The target is phosphomannomutase 2, from Boreoeutheria.

Target sequence: MAAPGPALCLFDVDGTLTAPRQKITKEMDDFLQKLRQKIKIGVVGGSDFEKVQEQLGNDVVEKYDYVFPENGLVAYKDGKLLCKQNIQSHLGEALIQDLINYCLSYIAKVKLPKKRGTFIEFRNGMLNVSPIGRSCSQEERIEFYELDKKENIRQKFVADLRKEFAGKGLTFSIGGQISFDVFPDGWDKRYCLRHVENDGYKTIYFFGDKTMPGGNDHEIFTDPRTVGYSVTAPEDTRRICEELFS

Starting minibinder: GATIEDVRRLLELVKKNKLSINFNYYFKKYSSGGKMTKEQYRAFMEELFEVIFEDDDYDFRKGISSEDEQEMARLIQKFKADPDQADEFVKLV

Structure prediction before any mutation:
Amino acid sequence: MAAPGPALCLFDVDGTLTAPRQKITKEMDDFLQKLRQKIKIGVVGGSDFEKVQEQLGNDVVEKYDYVFPENGLVAYKDGKLLCKQNIQSHLGEALIQDLINYCLSYIAKVKLPKKRGTFIEFRNGMLNVSPIGRSCSQEERIEFYELDKKENIRQKFVADLRKEFAGKGLTFSIGGQISFDVFPDGWDKRYCLRHVENDGYKTIYFFGDKTMPGGNDHEIFTDPRTVGYSVTAPEDTRRICEELFS
Amino acid sequence: GATIEDVRRLLELVKKNKLSINFNYYFKKYSSGGKMTKEQYRAFMEELFEVIFEDDDYDFRKGISSEDEQEMARLIQKFKADPDQADEFVKLV
Repeated sequence: MAAPGPALCLFDVDGTLTAPRQKITKEMDDFLQKLRQKIKIGVVGGSDFEKVQEQLGNDVVEKYDYVFPENGLVAYKDGKLLCKQNIQSHLGEALIQDLINYCLSYIAKVKLPKKRGTFIEFRNGMLNVSPIGRSCSQEERIEFYELDKKENIRQKFVADLRKEFAGKGLTFSIGGQISFDVFPDGWDKRYCLRHVENDGYKTIYFFGDKTMPGGNDHEIFTDPRTVGYSVTAPEDTRRICEELFS
Repeated sequence: GATIEDVRRLLELVKKNKLSINFNYYFKKYSSGGKMTKEQYRAFMEELFEVIFEDDDYDFRKGISSEDEQEMARLIQKFKADPDQADEFVKLV
């Protein structure tokens, strides 16, 4: 049963509102527009705005009260661009260069069977760091991944980074086969909550499909500012919303 | 359900987009004695999806049209949900 008072529903996109990498169905889209007559709705995802539009429609900022691409580093409220944040503005060039230079020096000393290129990719919300380099082939990626499982190359690298940059407000997250991400503390999907927490909602619901530890919804799902619901498909999302907001 | 034409469509998209996917490595990872149970096949398809679409290390995805990306994702999810063509998929890749 829904708690009384003003409320907002925040939805992840992939696996929550759509089948993975697919466009929203007409049925689900129609349902959400009916729901919006009763409660404020918003979407959050890690992908950029163009990808969100691809999945939810070019009119997404008109159909949702909040649209938070890139975890809310880009934020739309009531159809208007509210925020564009980036790692450069937040951390400053000096710390970014210290971080990049440390990583390059570390990579230069790591002995691998192969090294390629694109060891660091600068993204809007993070640095992606790859000891073998992102330009490696699929075969070279697999060779590194198998070696990494035995030698803990990325784990050791991240451990050294955590020590070197202790107290600098940085998070290090190992994912995929050949890299890890470096980003400011709280710049997962929780970042978007700053855009809604002072908007007078008594309850902020969050719906996501990767809510277990290590999943990209885990932090926002477990955040005390949200009431989290774990779903396995858009049909679950609709069912739960119907039960809550009948 | 999944059909042999669906498998050929996926392989055409892989070739069209010049994807270098080591299917043999992932097959060996999830198979036993050269065969897969339905559960192993499902796990195999899930990892292929993650490698192609979820892994931020995706330089080989660069240049794929939105339409082709959506179709490949749809087909992989279809194969995960409907393993009837598992043996034929393995033979063709």

All structures here are modelled, and all effects on binding are predicted from those models rather than measured.

## Round 1: F53Y and R74K

What happens with F53Y in the binder's helix 3 and R74K in helix 5?

Prediction: Computed binding goes down, so the starting design remains the parent. Binder Phe53 rested against target Arg21 and hydrogen-bonded to it through the backbone. The mutant cannot be placed reliably on the target, leaving the cause unclear.

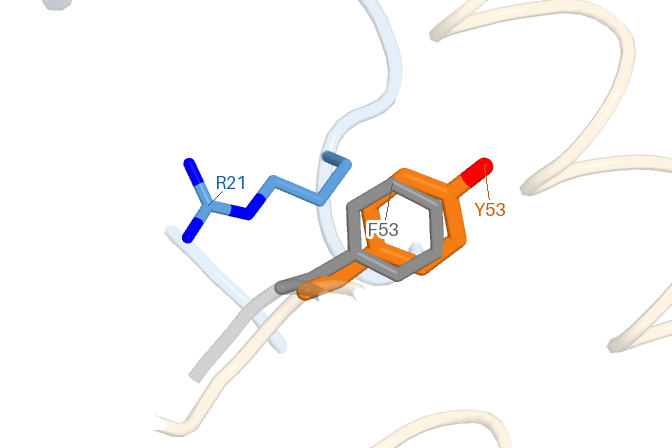
F53Y beside target Arg21, with the old side chain gray, the new one orange and the target blue. These views use one predicted model apiece and draw its polar contacts as dashes; the description keeps to bonds found in a majority of the models.

## Round 2: D55N

Does removing a charge from helix 4 with D55N matter?

Prediction: Computed binding holds level, and the parent stays. Binder Asp55 formed a salt bridge with target Arg141, whereas asparagine only grazes target Gly176 and Gln177. That bridge appears dispensable here.

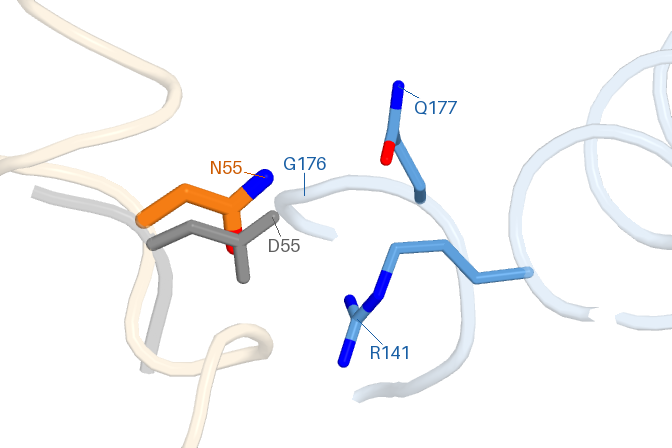
D55N with target Arg141, Gly176 and Gln177.

## Round 3: F60Y and R74Q

How do F60Y in helix 4 and R74Q in helix 5 fare?

Prediction: They are tolerated, but not kept. Binder Gln74 turns a faint contact with target Gln22 into packing and a hydrogen bond, while binder Tyr60 loses a light touch on target Gln138. Contacts also appear elsewhere, without a net benefit.

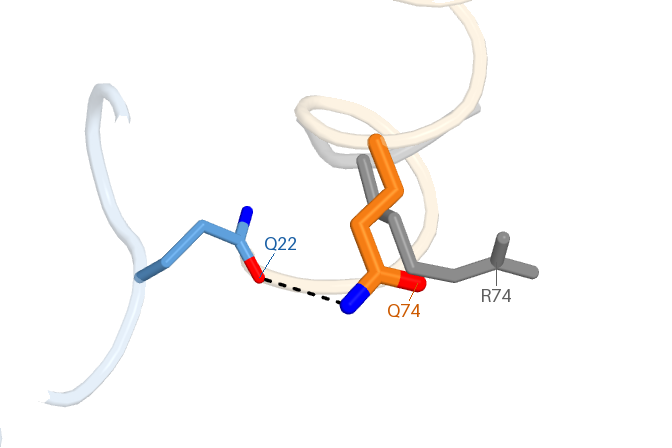
R74Q beside target Gln22.

## Round 4: E47H and A73H

What do two histidines do, E47H in helix 3 and A73H in helix 5?

Prediction: The pair comes out far behind and is dropped. Binder Ala73 sat against target Arg21, while binder Glu47 merely brushed target Gln177. A ring in place of alanine's methyl group might crowd the arginine, but the mutant has no dependable docked structure to check.

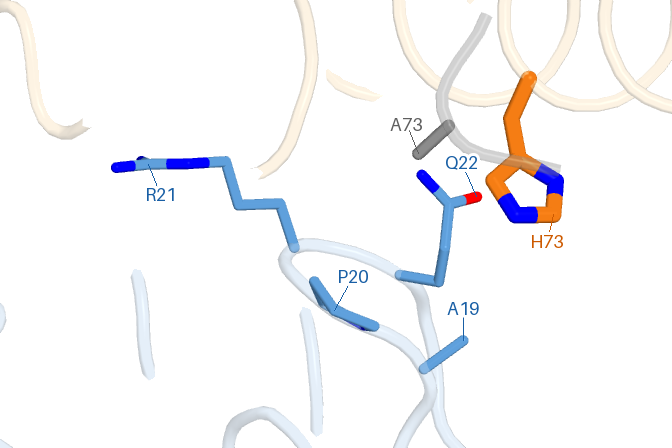
A73H with target Ala19, Pro20, Arg21 and Gln22.

## Round 5: I64M

What follows from I64M, in a binder loop?

Prediction: Computed binding goes up, making this the new parent. Neither side chain touches the target consistently, so the effect may be indirect. Elsewhere, binder Ile21 settles against target Gln138 and Glu139, and the backbone of binder Lys18 hydrogen-bonds to that glutamine. Binder Asn22 loses its bond to target Glu139.

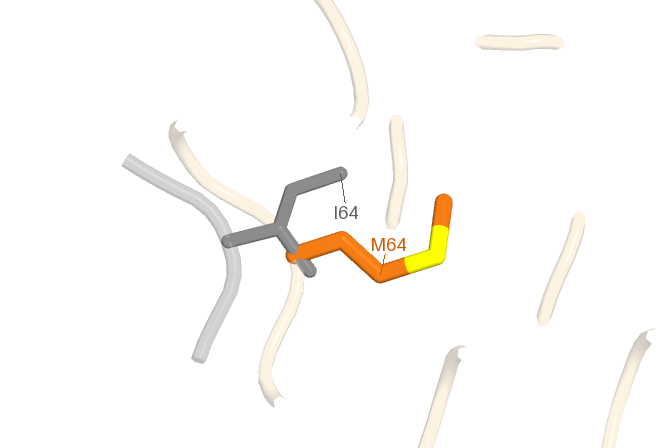
I64M, with no target residue near enough to draw.

## Round 6: N22L and F60L

How does the interface respond to N22L in helix 2 and F60L in helix 4?

Prediction: The pair comes out ahead, and both are carried forward. Binder Leu22 keeps a backbone hydrogen bond to target Gln138 but trades asparagine's side-chain bond for contact with target Ile142. Binder Leu60 lies against target Gln138, as phenylalanine did, and also reaches target Arg141. Leucine plausibly suits both the isoleucine and the arginine's hydrocarbon stem, though neither mutation is tested alone.

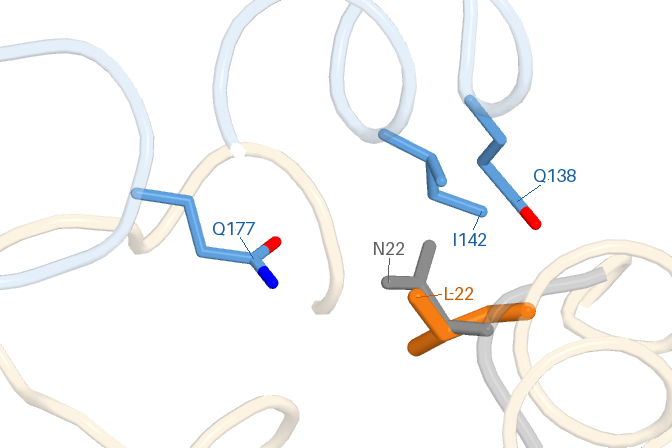
N22L with target Gln138, Ile142 and Gln177.

## Round 7: F53I and D55N

What if F53I in helix 3 accompanies D55N in helix 4?

Prediction: Computed binding goes down sharply, and the parent stays. Binder Ile53 still meets target Arg21, binder Asn55 gains contact with target Gly176, and binder Tyr58 loses a hydrogen bond to target Glu121. These shifts hardly explain so large a drop. D55N was neutral in an earlier parent, which casts suspicion on losing the aromatic ring.

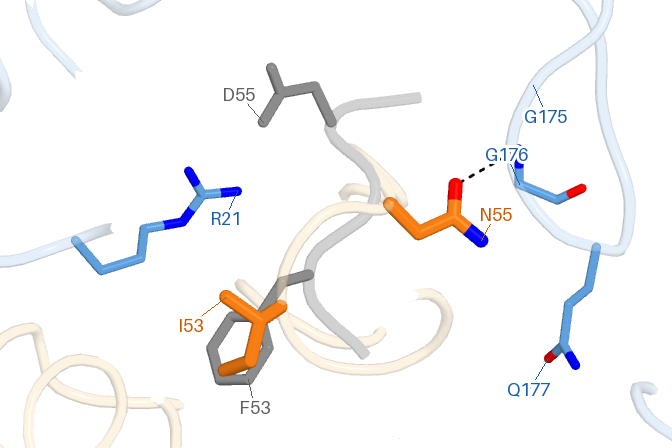
D55N and F53I with target Arg21, Gly175, Gly176 and Gln177, the old binder overlaid on the new pose.

## Round 8: V51Y and F53L

Where do V51Y and F53L, both in helix 3, leave the design?

Prediction: It comes out behind, and both are discarded. Binder Tyr51 keeps valine's contact with target Gln177 and adds target Gly176 and Tyr145, hydrogen-bonding to the latter. Binder Leu53, however, holds target Arg21 only through the backbone, and binder Asp57 loses its salt bridge to target Arg134. Phenylalanine's flat face may suit arginine better, though the two mutations cannot be separated.

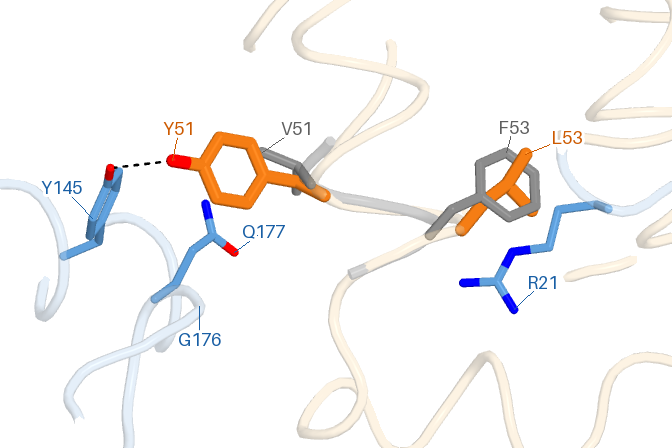
V51Y and F53L with target Arg21, Tyr145, Gly176 and Gln177.

## Round 9: L60E and S66N

What comes of L60E in helix 4 with S66N in helix 5?

Prediction: Computed binding is about the same, so neither is kept. Binder Glu60 replaces leucine's packing with a salt bridge to target Arg141. Binder Asn66 touches target Glu54 without serine's hydrogen bond. Gains and losses may cancel.

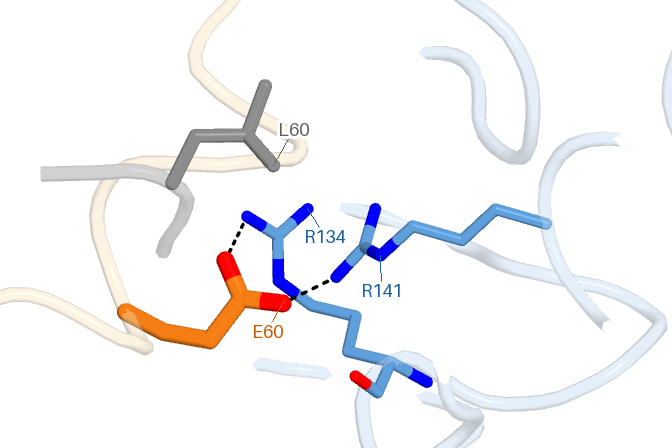
L60E with target Arg134 and Arg141, the old binder overlaid on the new pose.

## Round 10: L22V and D59S

How do smaller side chains fare, with L22V in helix 2 and D59S in helix 4?

Prediction: They are tolerated, and the parent stands. Binder Val22 leans on target Gln138 instead of Ile142. Binder Ser59 exchanges salt bridges to target Arg134 and Arg141 for a hydrogen bond to the latter. A new bridge from binder Asp55 to target Arg141 may compensate.

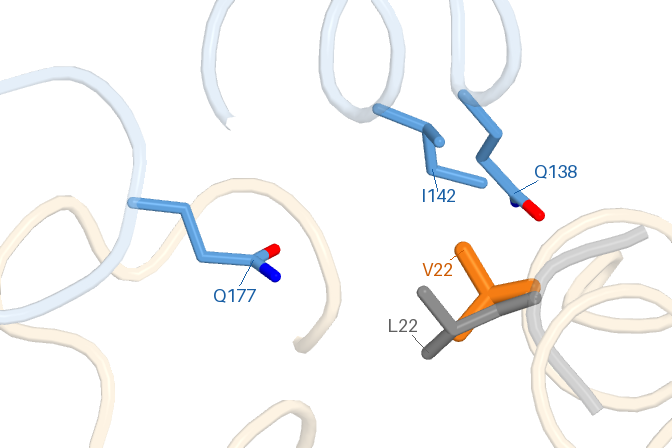
L22V with target Gln138, Ile142 and Gln177.

## Round 11: I21L

Does moving a side-chain branch with I21L in helix 2 make a difference?

Prediction: The mutant draws level and is set aside. Binder Leu21 retains isoleucine's contact with target Glu139 but lets go of target Gln138, suggesting some latitude in shape here.

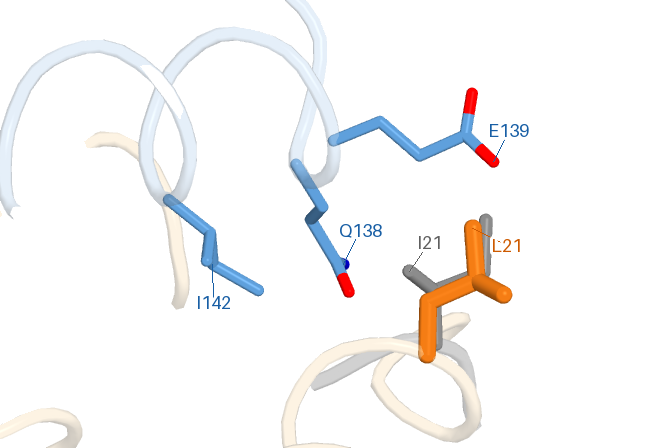
I21L with target Gln138, Glu139 and Ile142.

## Round 12: L19I and Y58F

What about L19I in helix 2 together with Y58F in helix 4?

Prediction: Computed binding hardly moves, and the parent is retained. Binder position 19 skims target Gln138 either way. Binder Tyr58 hydrogen-bonded to target Glu121 and lay against it, Arg123 and Arg134, while phenylalanine just grazes target Arg141. The tyrosine's contacts seem replaceable, perhaps by those that binder Asp55 and Asp57 gain.

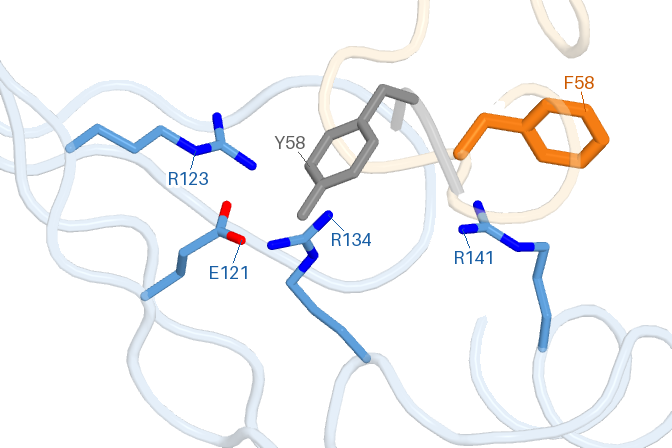
Y58F with target Glu121, Arg123, Arg134 and Arg141.

## Round 13: E54A and Y58E

What is the effect of E54A in a binder loop plus Y58E in helix 4?

Prediction: The combination is advantageous and becomes the parent. Binder position 54 has no lasting target contact before or after, and binder Glu58 gives up tyrosine's contacts for a faint one with target Arg134. Meanwhile, binder Asp55 hydrogen-bonds to target Asn216, and binder Asp56 meets target Gly175. Moving negative charge toward the target's arginines may help, but the direct contacts do not explain the gain.

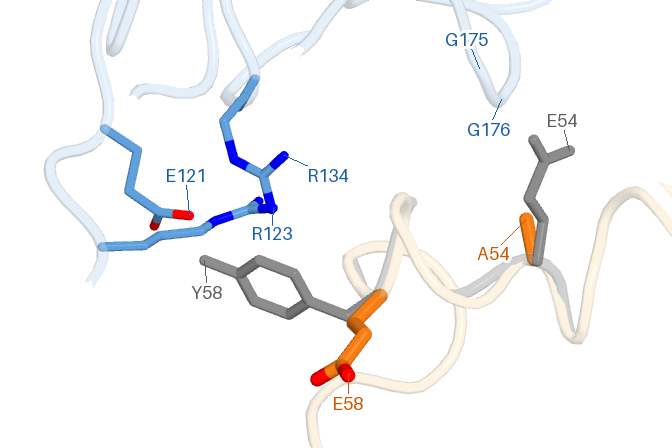
Y58E and E54A with target Glu121, Arg123, Arg134, Gly175 and Gly176.

## Round 14: Q77N and Q85M

Do Q77N in helix 5 and Q85M in a loop change anything?

Prediction: Computed binding stays flat, and neither is adopted. Both amides at binder position 77 only brush target Pro20, and binder position 85 never settles on the target, consistent with peripheral roles.

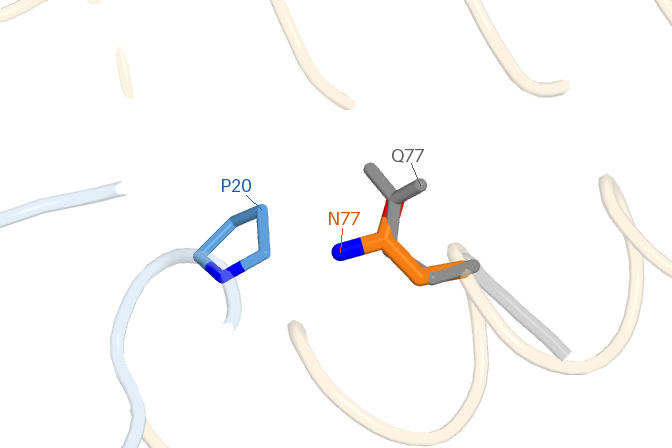
Q77N beside target Pro20.

## Round 15: Y41F and D57G

How does the binder take Y41F in helix 3 and D57G in helix 4?

Prediction: Computed binding goes up, and both join the parent. Binder position 41 stays off the interface. Binder Gly57 gives up aspartate's salt bridge to target Arg141 and its hydrogen bond to the backbone of target Gln177. Binder Asp55 switches its bridge from target Arg21 to Arg123, and binder Phe49 gains contact with target Arg21. Glycine's flexibility might let the segment resettle, but Y41F could also contribute.

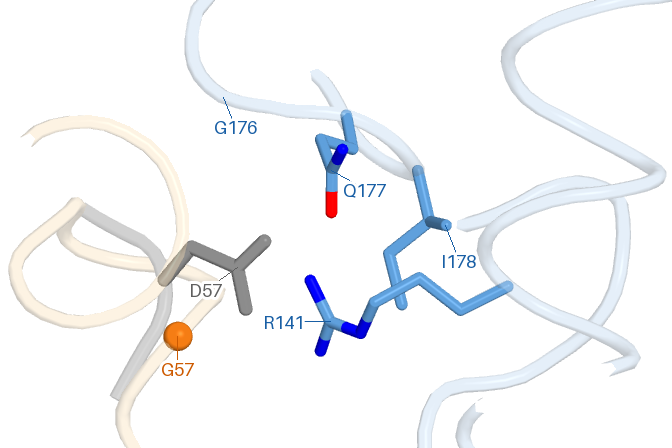
D57G with target Arg141, Gly176, Gln177 and Ile178.

## Round 16: I4V and Y30H

What results from I4V in helix 1 and Y30H in helix 2?

Prediction: The pair is tolerated without a gain, so the parent stays. Neither position engages the target consistently. Binder Glu58 no longer sits near the similarly charged target Glu121, to no evident benefit.

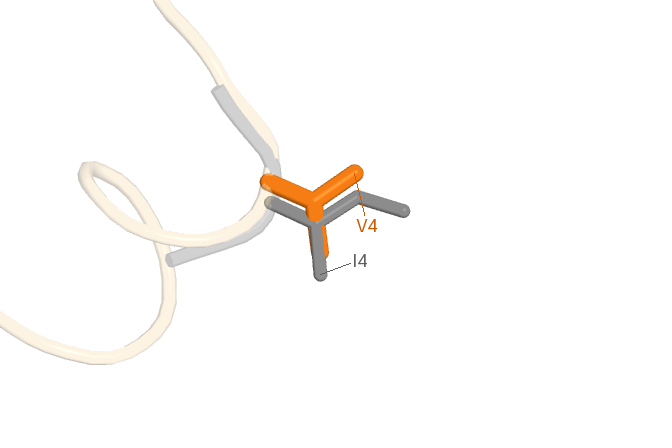
I4V, with no target residue within drawing range.

## What this target wants

The best design comes from round 15 and carries N22L, Y41F, E54A, D57G, Y58E, F60L and I64M. It comes out far ahead of the start in the prediction, with a confidently modelled interface.

Final sequence: GATIEDVRRLLELVKKNKLSILFNYYFKKYSSGGKMTKEQFRAFMEELFEVIFADDGEDLRKGMSSEDEQEMARLIQKFKADPDQADEFVKLV

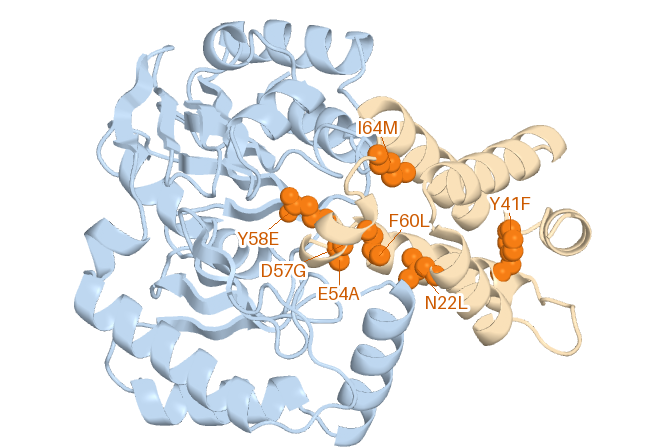
The final complex, with the target pale blue, the binder pale orange and side chains that differ from the start as orange spheres.

The predictions favor hydrophobic side chains along the target helix bearing Gln138, Glu139, Arg141 and Ile142, supplied by binder Ile21, Leu22 and Leu60. Binder Tyr25 and Tyr26, never varied, add hydrogen bonds to target Glu146 and Gln177.

Acidic side chains face the target's arginines. Binder Asp55 pairs with target Arg123, binder Glu58 and Asp59 with target Arg134, and binder Glu69 with target Arg21 and Lys51. Binder Asp56 bridges to target Arg141 and hydrogen-bonds to the target backbone from Gln177 to Ser179, so it looks central, although no mutation tests it. Not every salt bridge is needed: the favored design has glycine at binder position 57.

Around target Arg21, the predictions favor keeping binder Phe53 and, more tentatively, the small Ala73. Every design replacing either came out behind, always with a second mutation present. They argue against tyrosine, isoleucine or leucine at binder position 53, and for caution with added bulk at position 73.